Side-chain substitutions in a minibinder against the copper chaperone PCu(A)C

The target was PCu(A)C from Alphaproteobacteria, a periplasmic copper chaperone, and the sequence used may represent one domain of the protein.

Target sequence: MSIISRTLRTGLAAAALIIAAGTASAHEYKLGELHIGHPWARASVNVGGTAGAFLTVENHGSAPDRLVAVSTPVAEVAEIHESFEDKGVMRMRRVEGVEIPAGGEAKLAPGGYHIMLIKLKQAIMPGEKVPATLTFEKAGTIDVELAIEKPGAGADMGHDMKKMDHSAH

The binder was a helical miniprotein of 72 residues.

Starting binder sequence: QARVYSRRELEAIVEEDRAFLEVFLNMALEETGGDGRRARRAFRRKMRNFYGRDYKQLAEFFIELNRERLAQ

The two are predicted to dock like this:
């Protein structure tokens, strides 16, 4: 019982500001006008290795915000990175933050902005959840749980590129 | 205990992760001065670091897709 008390408390507990049972999203976290969806990380068994982590942020407010920091107890460092193409060569660089436009969203996913968990202190295995703290420039901080997933798990979901064999059958 | 991936599964992973795979290969080529044997070795290390124990089939698949770049 004590083990769960921390993770389940976000339901309804604090400040009553979240009473509107109509939040509707199963894996959604809310921080002010920001809705953070589907935080997950790639499984990795290599202590001292690196793992990618991903999420979406919807900004339902009238002012822009920026994701500027990430931390987690399972890695020595968490950085925000961007993959980009430079003269036909894919490269990756650390960035200061990810803009979330007013009334818009930011999607952290392979091939774009993403989080790199660097120098893992432990293996992170499929099916586990690991804590992470997100820091937004204006909205502040929020604790989330990263769902740990094996490689290729996301390929079945949203980005099938319409070439999927949807078989009209 | 290595899991066996089908070609279709490997293609799906490459499609999802191409940006990471390309970055890792480009880093391996740059840090080894384009030496194909050393670049393949460096790439395999990066793959193991990022994908863990299941890296080998994916790494070899991607190496084969890029064999001309790694033949130097």
């Amino acid at each position: 019982m004590s083990i769960i008390s921390r993770t389940l408390r976000t339901g309804l507990a604090a400040a009553a500001l979240i009473i509107a049972a109509g939040t509707a999203s199963a894996h959604e976290y809310k921080l002010g006008e920001l809705h953070i969806g589907h935080p997950w990380a790639r499984a990795s068994v290599n202590v001292g290795g690196t793992a990618g982590a991903f999420l979406t942020v919807e900004n339902h407010g009238s002012a822009p915000d920026r994701l500027v920091a990430v931390s987690t107890p399972v890695a020595e460092v968490a950085e925000i990175h961007e993959s980009f193409e430079d003269k036909g060569v894919m490269r990756m660089r650390r960035v200061e933050g990810v803009e979330i436009p007013a009334g818009g969203e930011a999607k952290l996913a392979p091939g774009g902005y993403h989080i790199m968990l660097i120098k893992l202190k432990q293996a992170i295995m499929p099916g586990e959840k690991v804590p992470a703290t997100l820091t937004f420039e204006k909205a502040g901080t929020i604790d989330v749980e990263l769902a740990i997933e094996k490689p290729g798990a996301g390929a079945d979901m949203g980005h099938d590129m319409k070439k999927m064999d949807h078989s009209a059958h | 205990q290595a899991r066996v991936y089908s070609r279709r599964e490997l293609e799906a992973i490459v499609e999802e992760d191409r940006a990471f795979l390309e970055v890792f290969l480009n880093m391996a080529l740059e840090e080894t001065g384009g030496d194909g044997r050393r670049a393949r070795r460096a790439f395999r290390r990066k793959m193991r670091n990022f994908y863990g124990r299941d890296y080998k089939q994916l790494a070899e698949f991607f190496i084969e897709l890029n064999r001309e770049r790694l033949a130097q």

The site on the target lay largely on strands, which contributed Arg42, Thr50 to Gly52, Phe54, Val89 to Met92, His114 and Met116. It also took in loops around Asn46, Pro110 and Pro151, and a short helix from Ala153 to Asp156. The binder faced it with its first two helices. All structures and binding effects described here were computed, and would need confirming by experiment.

Each mutant was made from the best design so far, initially the starting binder, and compared with it. Its substitutions were carried forward only if it took that design's place.

1. The first mutant combined A12S+F20A in the binder's first helix. Ala12 had only grazed the target's Ala155, whereas Phe20 lay against the target's Phe54, Met92, Pro110 and His114. The pair was predicted to hurt binding badly and was dropped. No reliable complex emerged. Removing a ring from such a largely nonpolar patch was the likelier cause, although the two substitutions were not separated.

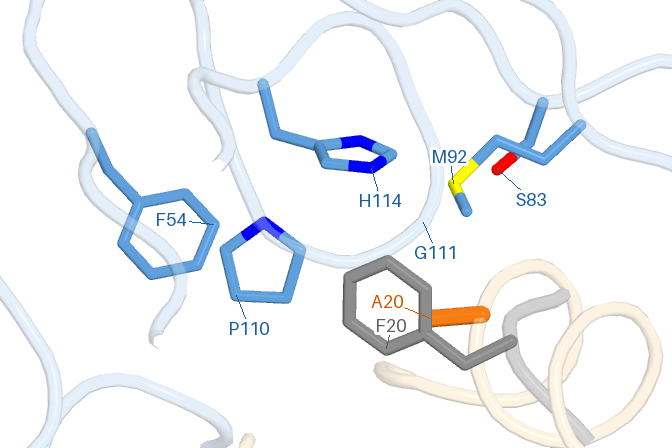
F20A near the target's Phe54, Met92, Pro110 and His114, with the old side chain in gray, the new one in orange and target residues in blue. These views use one predicted model apiece and draw its polar contacts as dashes; some don't hold up in repeat predictions, and the text doesn't count them.

2. E15N+F20L+E30Q altered the same helix. Glu15 had brushed the target's Lys163, Phe20 occupied the Phe54 patch, and Glu30 formed a salt bridge with the target's Arg91. For this binder, the combination was predicted to hinder binding severely, and no dependable placement was found. Leucine is hydrophobic but lacks a flat aromatic face, and glutamine lacks glutamate's charge, so either could have contributed.

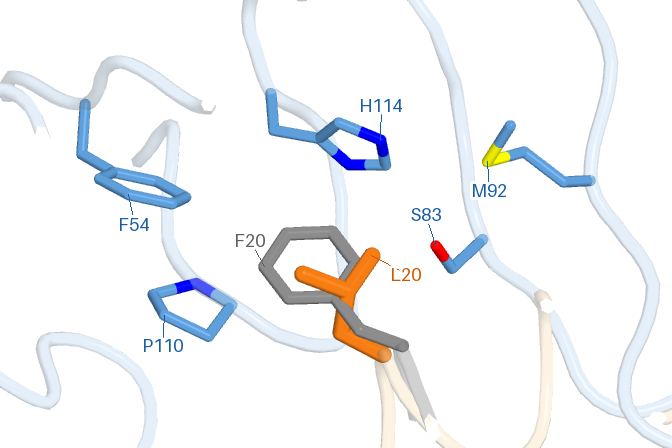
F20L beside the target's Phe54, Met92, Pro110 and His114.

3. In I13L+N49S, the binder's Ile13 had made marginal contact with the target's Gly152. Asn49, in the second helix, had rested on the target's Gly49 and hydrogen-bonded to its Thr50. For predicted binding, the pair was harmful, and the docking became uncertain. Serine may have been too short to keep the hydrogen bond, though the leucine could also have been responsible.

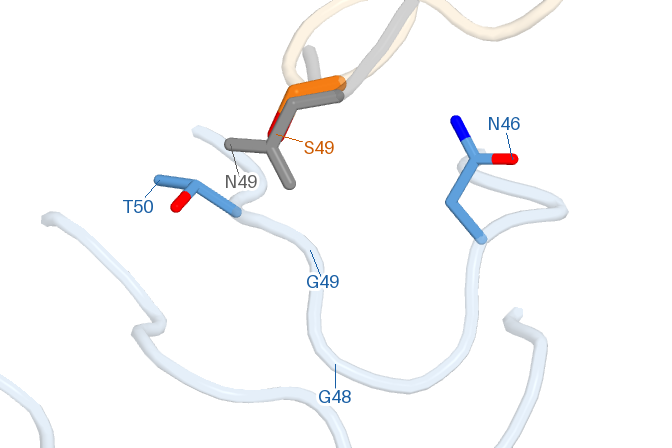
N49S near the target's Asn46, Gly49 and Thr50.

4. F50N replaced a phenylalanine of the binder's second helix that covered the target's Thr50, Ala51, Gly52 and Met116. The mutant was predicted to be far looser than the best design so far, with no well-defined bound position. Small target residues such as alanine and glycine leave room for a ring to lie flat, and a short polar amide probably could not cover that surface.

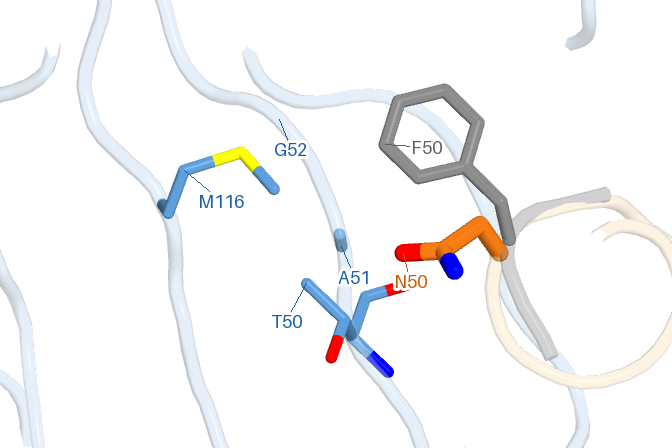
F50N, laid onto the earlier design's pose, with the target's Thr50, Ala51, Gly52 and Met116.

5. L21M changed a residue of the first helix that had no persistent contact with the target. This mutant was predicted to bind better and became the best design so far. Met21 made no lasting contact either, so the interface did not explain the gain. The more flexible side chain may have eased packing within the binder.

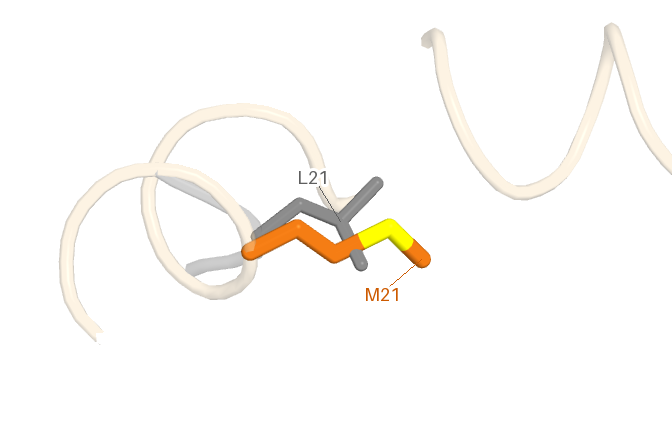
L21M, with no target residue close enough to be drawn.

6. F20D put a carboxylate in place of the binder's ring against the target's Phe54, Met92, Pro110 and His114. What it produced in the model was much weaker binding, without a credible complex. Here the loss belonged to position 20 alone. Together with the alanine and leucine mutants, it suggested that the patch needed a large nonpolar surface, and burying a charge probably added a further cost.

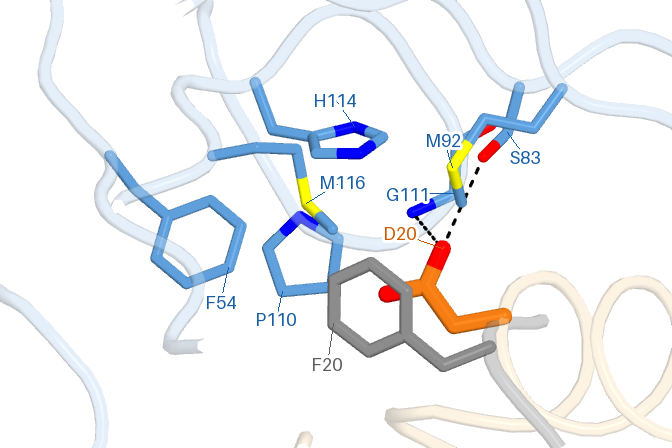
F20D among the target's Phe54, Met92, Pro110, His114 and Met116.

7. V23I+E30A+G52R involved the binder's Val23, which sat against the target's Met90, Arg91 and Met92, and Glu30, the partner of Arg91. The binder's Gly52, in a loop, had lightly touched the target's Asn46. The set was predicted to hurt binding greatly, and its position on the target was unresolved. Crowding by isoleucine, loss of the salt bridge and a bulky arginine in the loop were all plausible causes.

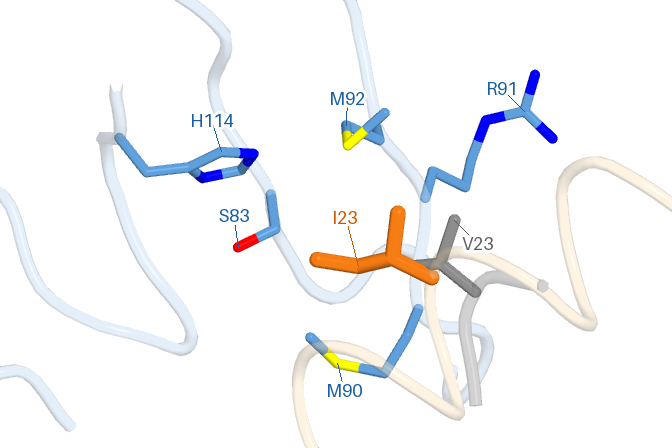
V23I beside the target's Met90, Arg91 and Met92.

8. M27E+G52S+K56D changed the first helix, the loop and the third helix. The binder's Met27 and Lys56 had no sustained target contact, and its Gly52 had skimmed the target's Asn46. For this binder, the combination was predicted to help binding greatly, and it became the best design so far. Ser52 lightly touched the target's Val45 and Asn46, while Glu27 and Asp56 stayed clear. Relative to mutant 5, the binder's Phe50 gained contact with the target's Gly52 and Tyr55 with its Pro151, while Arg53 left the target's Val45. The loop may have settled more favorably, or the added negative charge may have suited a site bearing arginines, but no single substitution could be credited.

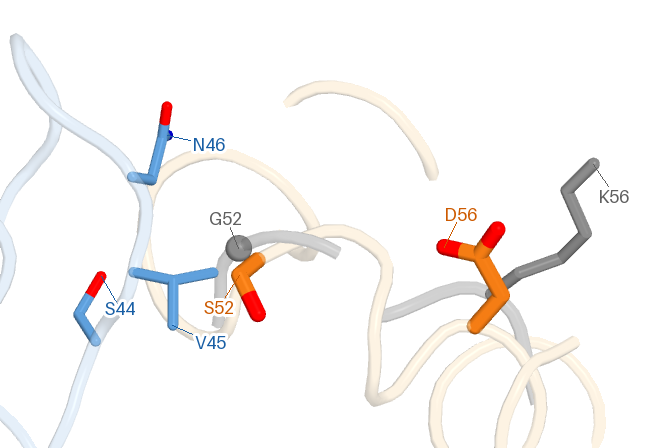
G52S and K56D, shown with the target's Ser44, Val45 and Asn46.

9. E16M+Y55K replaced two contacting residues of the binder. By now Glu16 formed a salt bridge with the target's Arg42, besides lying against Gly152 and Gly154 and hydrogen-bonding to their backbone. Tyr55 rested on the target's Pro151. For predicted binding, the pair was very harmful, and no trustworthy arrangement resulted. Methionine could not reproduce those polar bonds and lysine offered the proline no ring, so both may have mattered.

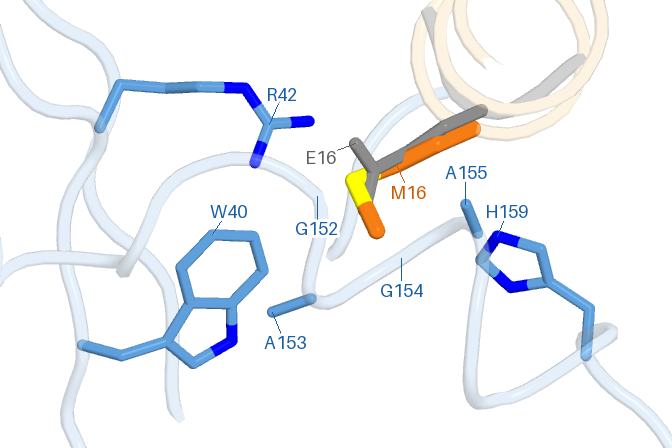
E16M near the target's Arg42, Gly152 and Gly154.

10. E16N alone shortened and neutralized the binder residue linking the target's Arg42 to Gly152 and Gly154. The mutant was predicted to be much looser than the best design so far. Asn16 kept a backbone hydrogen bond to Gly152 and touched Ala155, but lost Arg42 and Gly154. The binder shifted, losing Ile13's contact with the target's Pro151 and Asn49's backbone hydrogen bond with its Asn46. The shorter reach, perhaps with the missing charge, probably disturbed the wider fit.

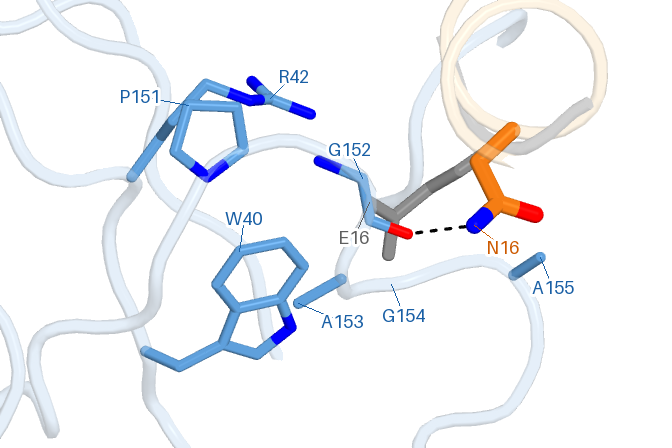
E16N with the target's Arg42, Gly152, Gly154 and Ala155.

11. E16K+A19K+Y55F changed the binder's Glu16 and Tyr55, partners of the target's Arg42 and Pro151, along with Ala19, which just reached the target's Met90 and Gly111. This mutant was predicted to bind far worse and could not be placed reliably. Lys16 would have set a positive charge near Arg42, a likely source of repulsion, although the other substitutions could have shared the blame.

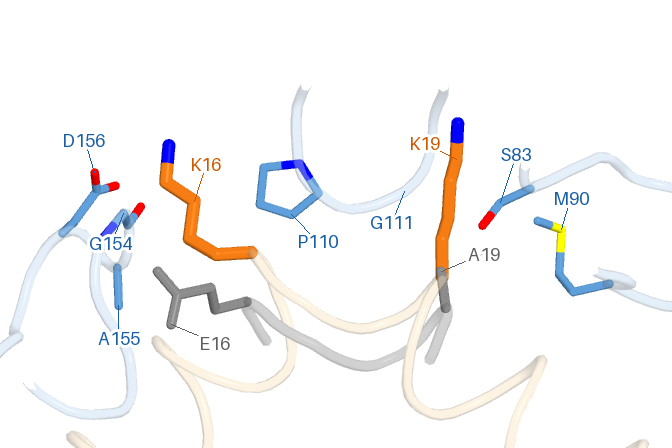
E16K and A19K near the target's Met90, Pro110, Gly111 and Gly154.

12. E16Q+F50Y altered the binder's salt bridge to Arg42 and its ring over the target's Thr50, Ala51, Gly52 and Met116. What the pair produced was essentially unaltered predicted binding, and it was not adopted. Gln16 lost the salt bridge but hydrogen-bonded to the backbone of the target's Gly152 and Ala153. Tyr50 kept the ring's contacts, reached Arg42 and added a hydrogen bond to the backbone of the target's Gly52. Either both substitutions were tolerated, or a gain at one offset a loss at the other.

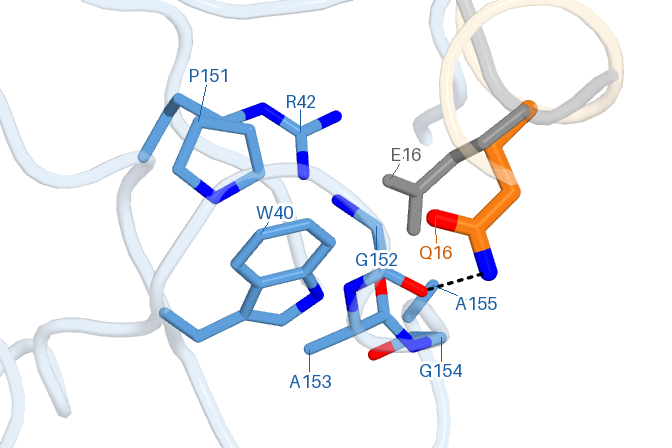
E16Q with the target's Arg42, Gly152, Ala153 and Gly154.

13. D17Y replaced the binder's other salt-bridge partner for the target's Arg42. The substitution was predicted to hurt binding sharply, and no convincing complex formed. Tyrosine removed the charge and added considerable bulk, and the result did not distinguish between these effects.

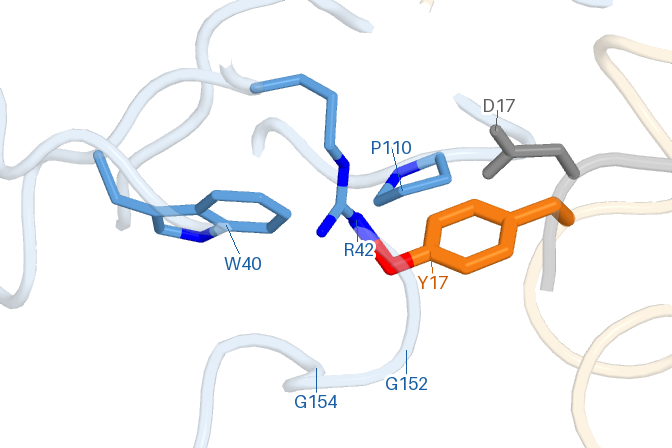
D17Y near the target's Trp40, Arg42 and Pro110.

14. E16Y+A19P+S52R replaced the binder's Glu16, bonded to the target's Arg42 and glycine backbone, and two residues in slight contact: Ala19 with the target's Met90 and Gly111, and Ser52 with its Val45 and Asn46. For this binder, the set was predicted to hinder binding severely, leaving the docking undetermined. Proline tends to break helices, and may have compounded the loss of the glutamate.

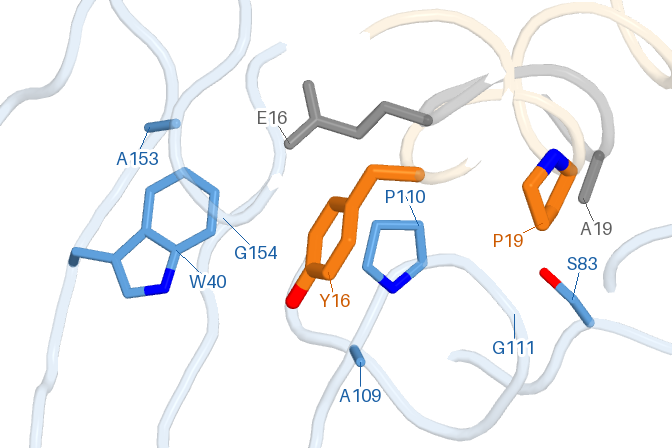
E16Y and A19P near the target's Trp40, Pro110, Gly111 and Gly154.

15. In I13M+E64D, the binder's Ile13 had lain against the target's Pro151 and Gly152, while Glu64, in the third helix, had no regular target contact. For predicted binding, the pair was harmful. Met13 retained Pro151 but lost Gly152, and Asp64 remained out of contact. Isoleucine's branching may have fitted this spot better, consistent with mutant 3, though aspartate could also have weakened the helix.

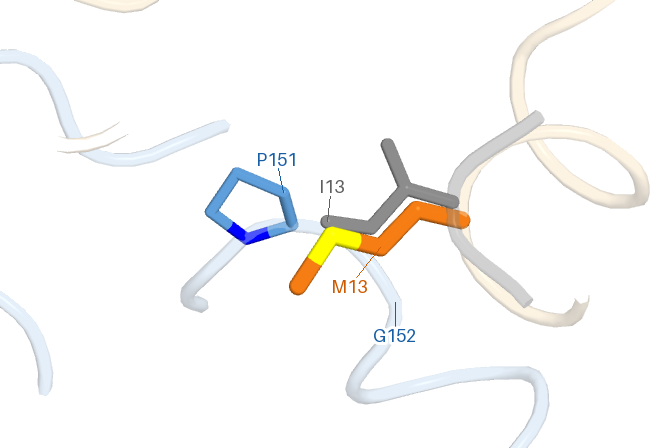
I13M beside the target's Pro151 and Gly152.

16. R3Q+F50T replaced the binder's Arg3, a like charge near the target's Lys150, and its Phe50, spread over the target's Thr50 to Gly52 and Met116. The mutant was predicted to be far looser than the best design so far. Gln3 made no stable contact. The new threonine hydrogen-bonded to the target's Thr50 but lost the ring's packing, and the binder's Asn49 lost its backbone hydrogen bond with the target's Asn46. As in mutant 4, the missing ring probably dominated, outweighing any relief of repulsion.

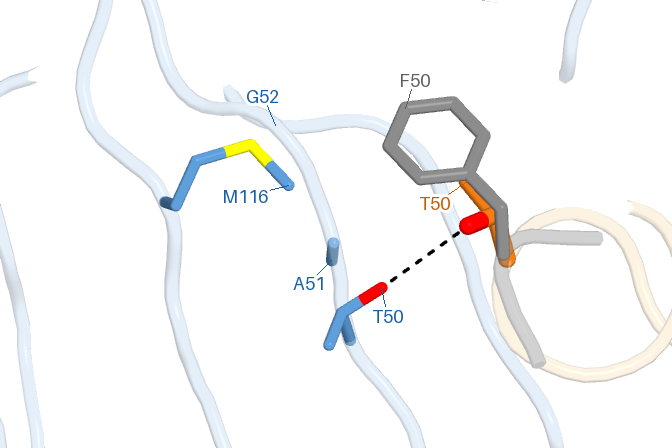
F50T with the target's Thr50, Ala51, Gly52 and Met116.

17. V4R+V14I changed valines in the binder's N-terminal loop and first helix, neither in steady contact with the target. This mutant was predicted to bind better and became the best design so far. Neither new residue engaged the target persistently, so the contacts left the gain unexplained.

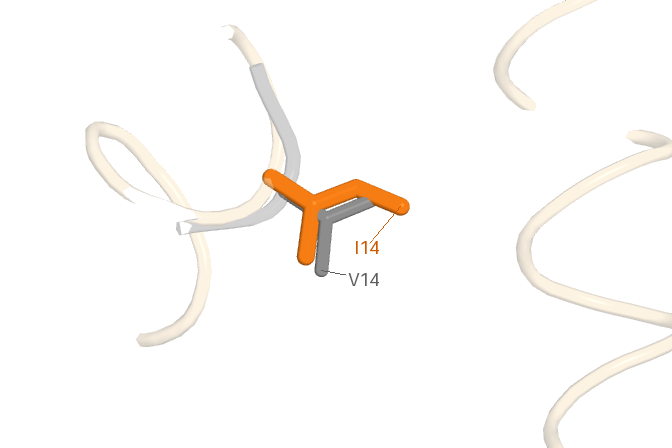
V14I, with no target residue near enough to be drawn.

Mutant 17 was the best design overall, carrying V4R+V14I+L21M+M27E+G52S+K56D. It was predicted to bind far better than the starting binder, with a confidently modelled interface. Of the substituted residues, only Ser52 rested against the target, at Asn46.

Final binder sequence: QARRYSRRELEAIIEEDRAFMEVFLNEALEETGGDGRRARRAFRRKMRNFYSRDYDQLAEFFIELNRERLAQ

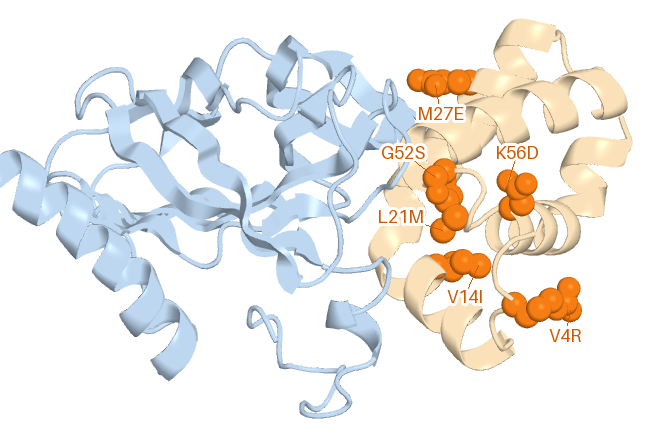
The final complex, with the target in pale blue, the binder in pale orange and side chains differing from the start as orange spheres.

For this target, the predictions favored aromatic rings at two binder positions: phenylalanine at 20, against the target's Phe54, Met92, Pro110 and His114, and phenylalanine or possibly tyrosine at 50, over its Thr50 to Gly52 and Met116. They favored aspartate at 17 and glutamate at 16, both facing the target's Arg42, with the glutamate also reaching the backbone around Gly152. Glutamine at 16 was tolerated, but was seen only alongside Tyr50.

Evidence from combined substitutions gave weaker support to keeping the binder's Ile13 and Tyr55 on the target's Pro151, Val23 on Met90 to Met92, Glu30 opposite Arg91, Asn49 bonded to Thr50, and a small residue at 52. The predictions argued against small polar side chains at either aromatic position, a shortened side chain at 16 and tyrosine at 17, and less directly against positive charge facing Arg42 or proline in the first helix. Every predicted gain came from leaving the main contacts in place and changing residues at the edge of the interface or away from it.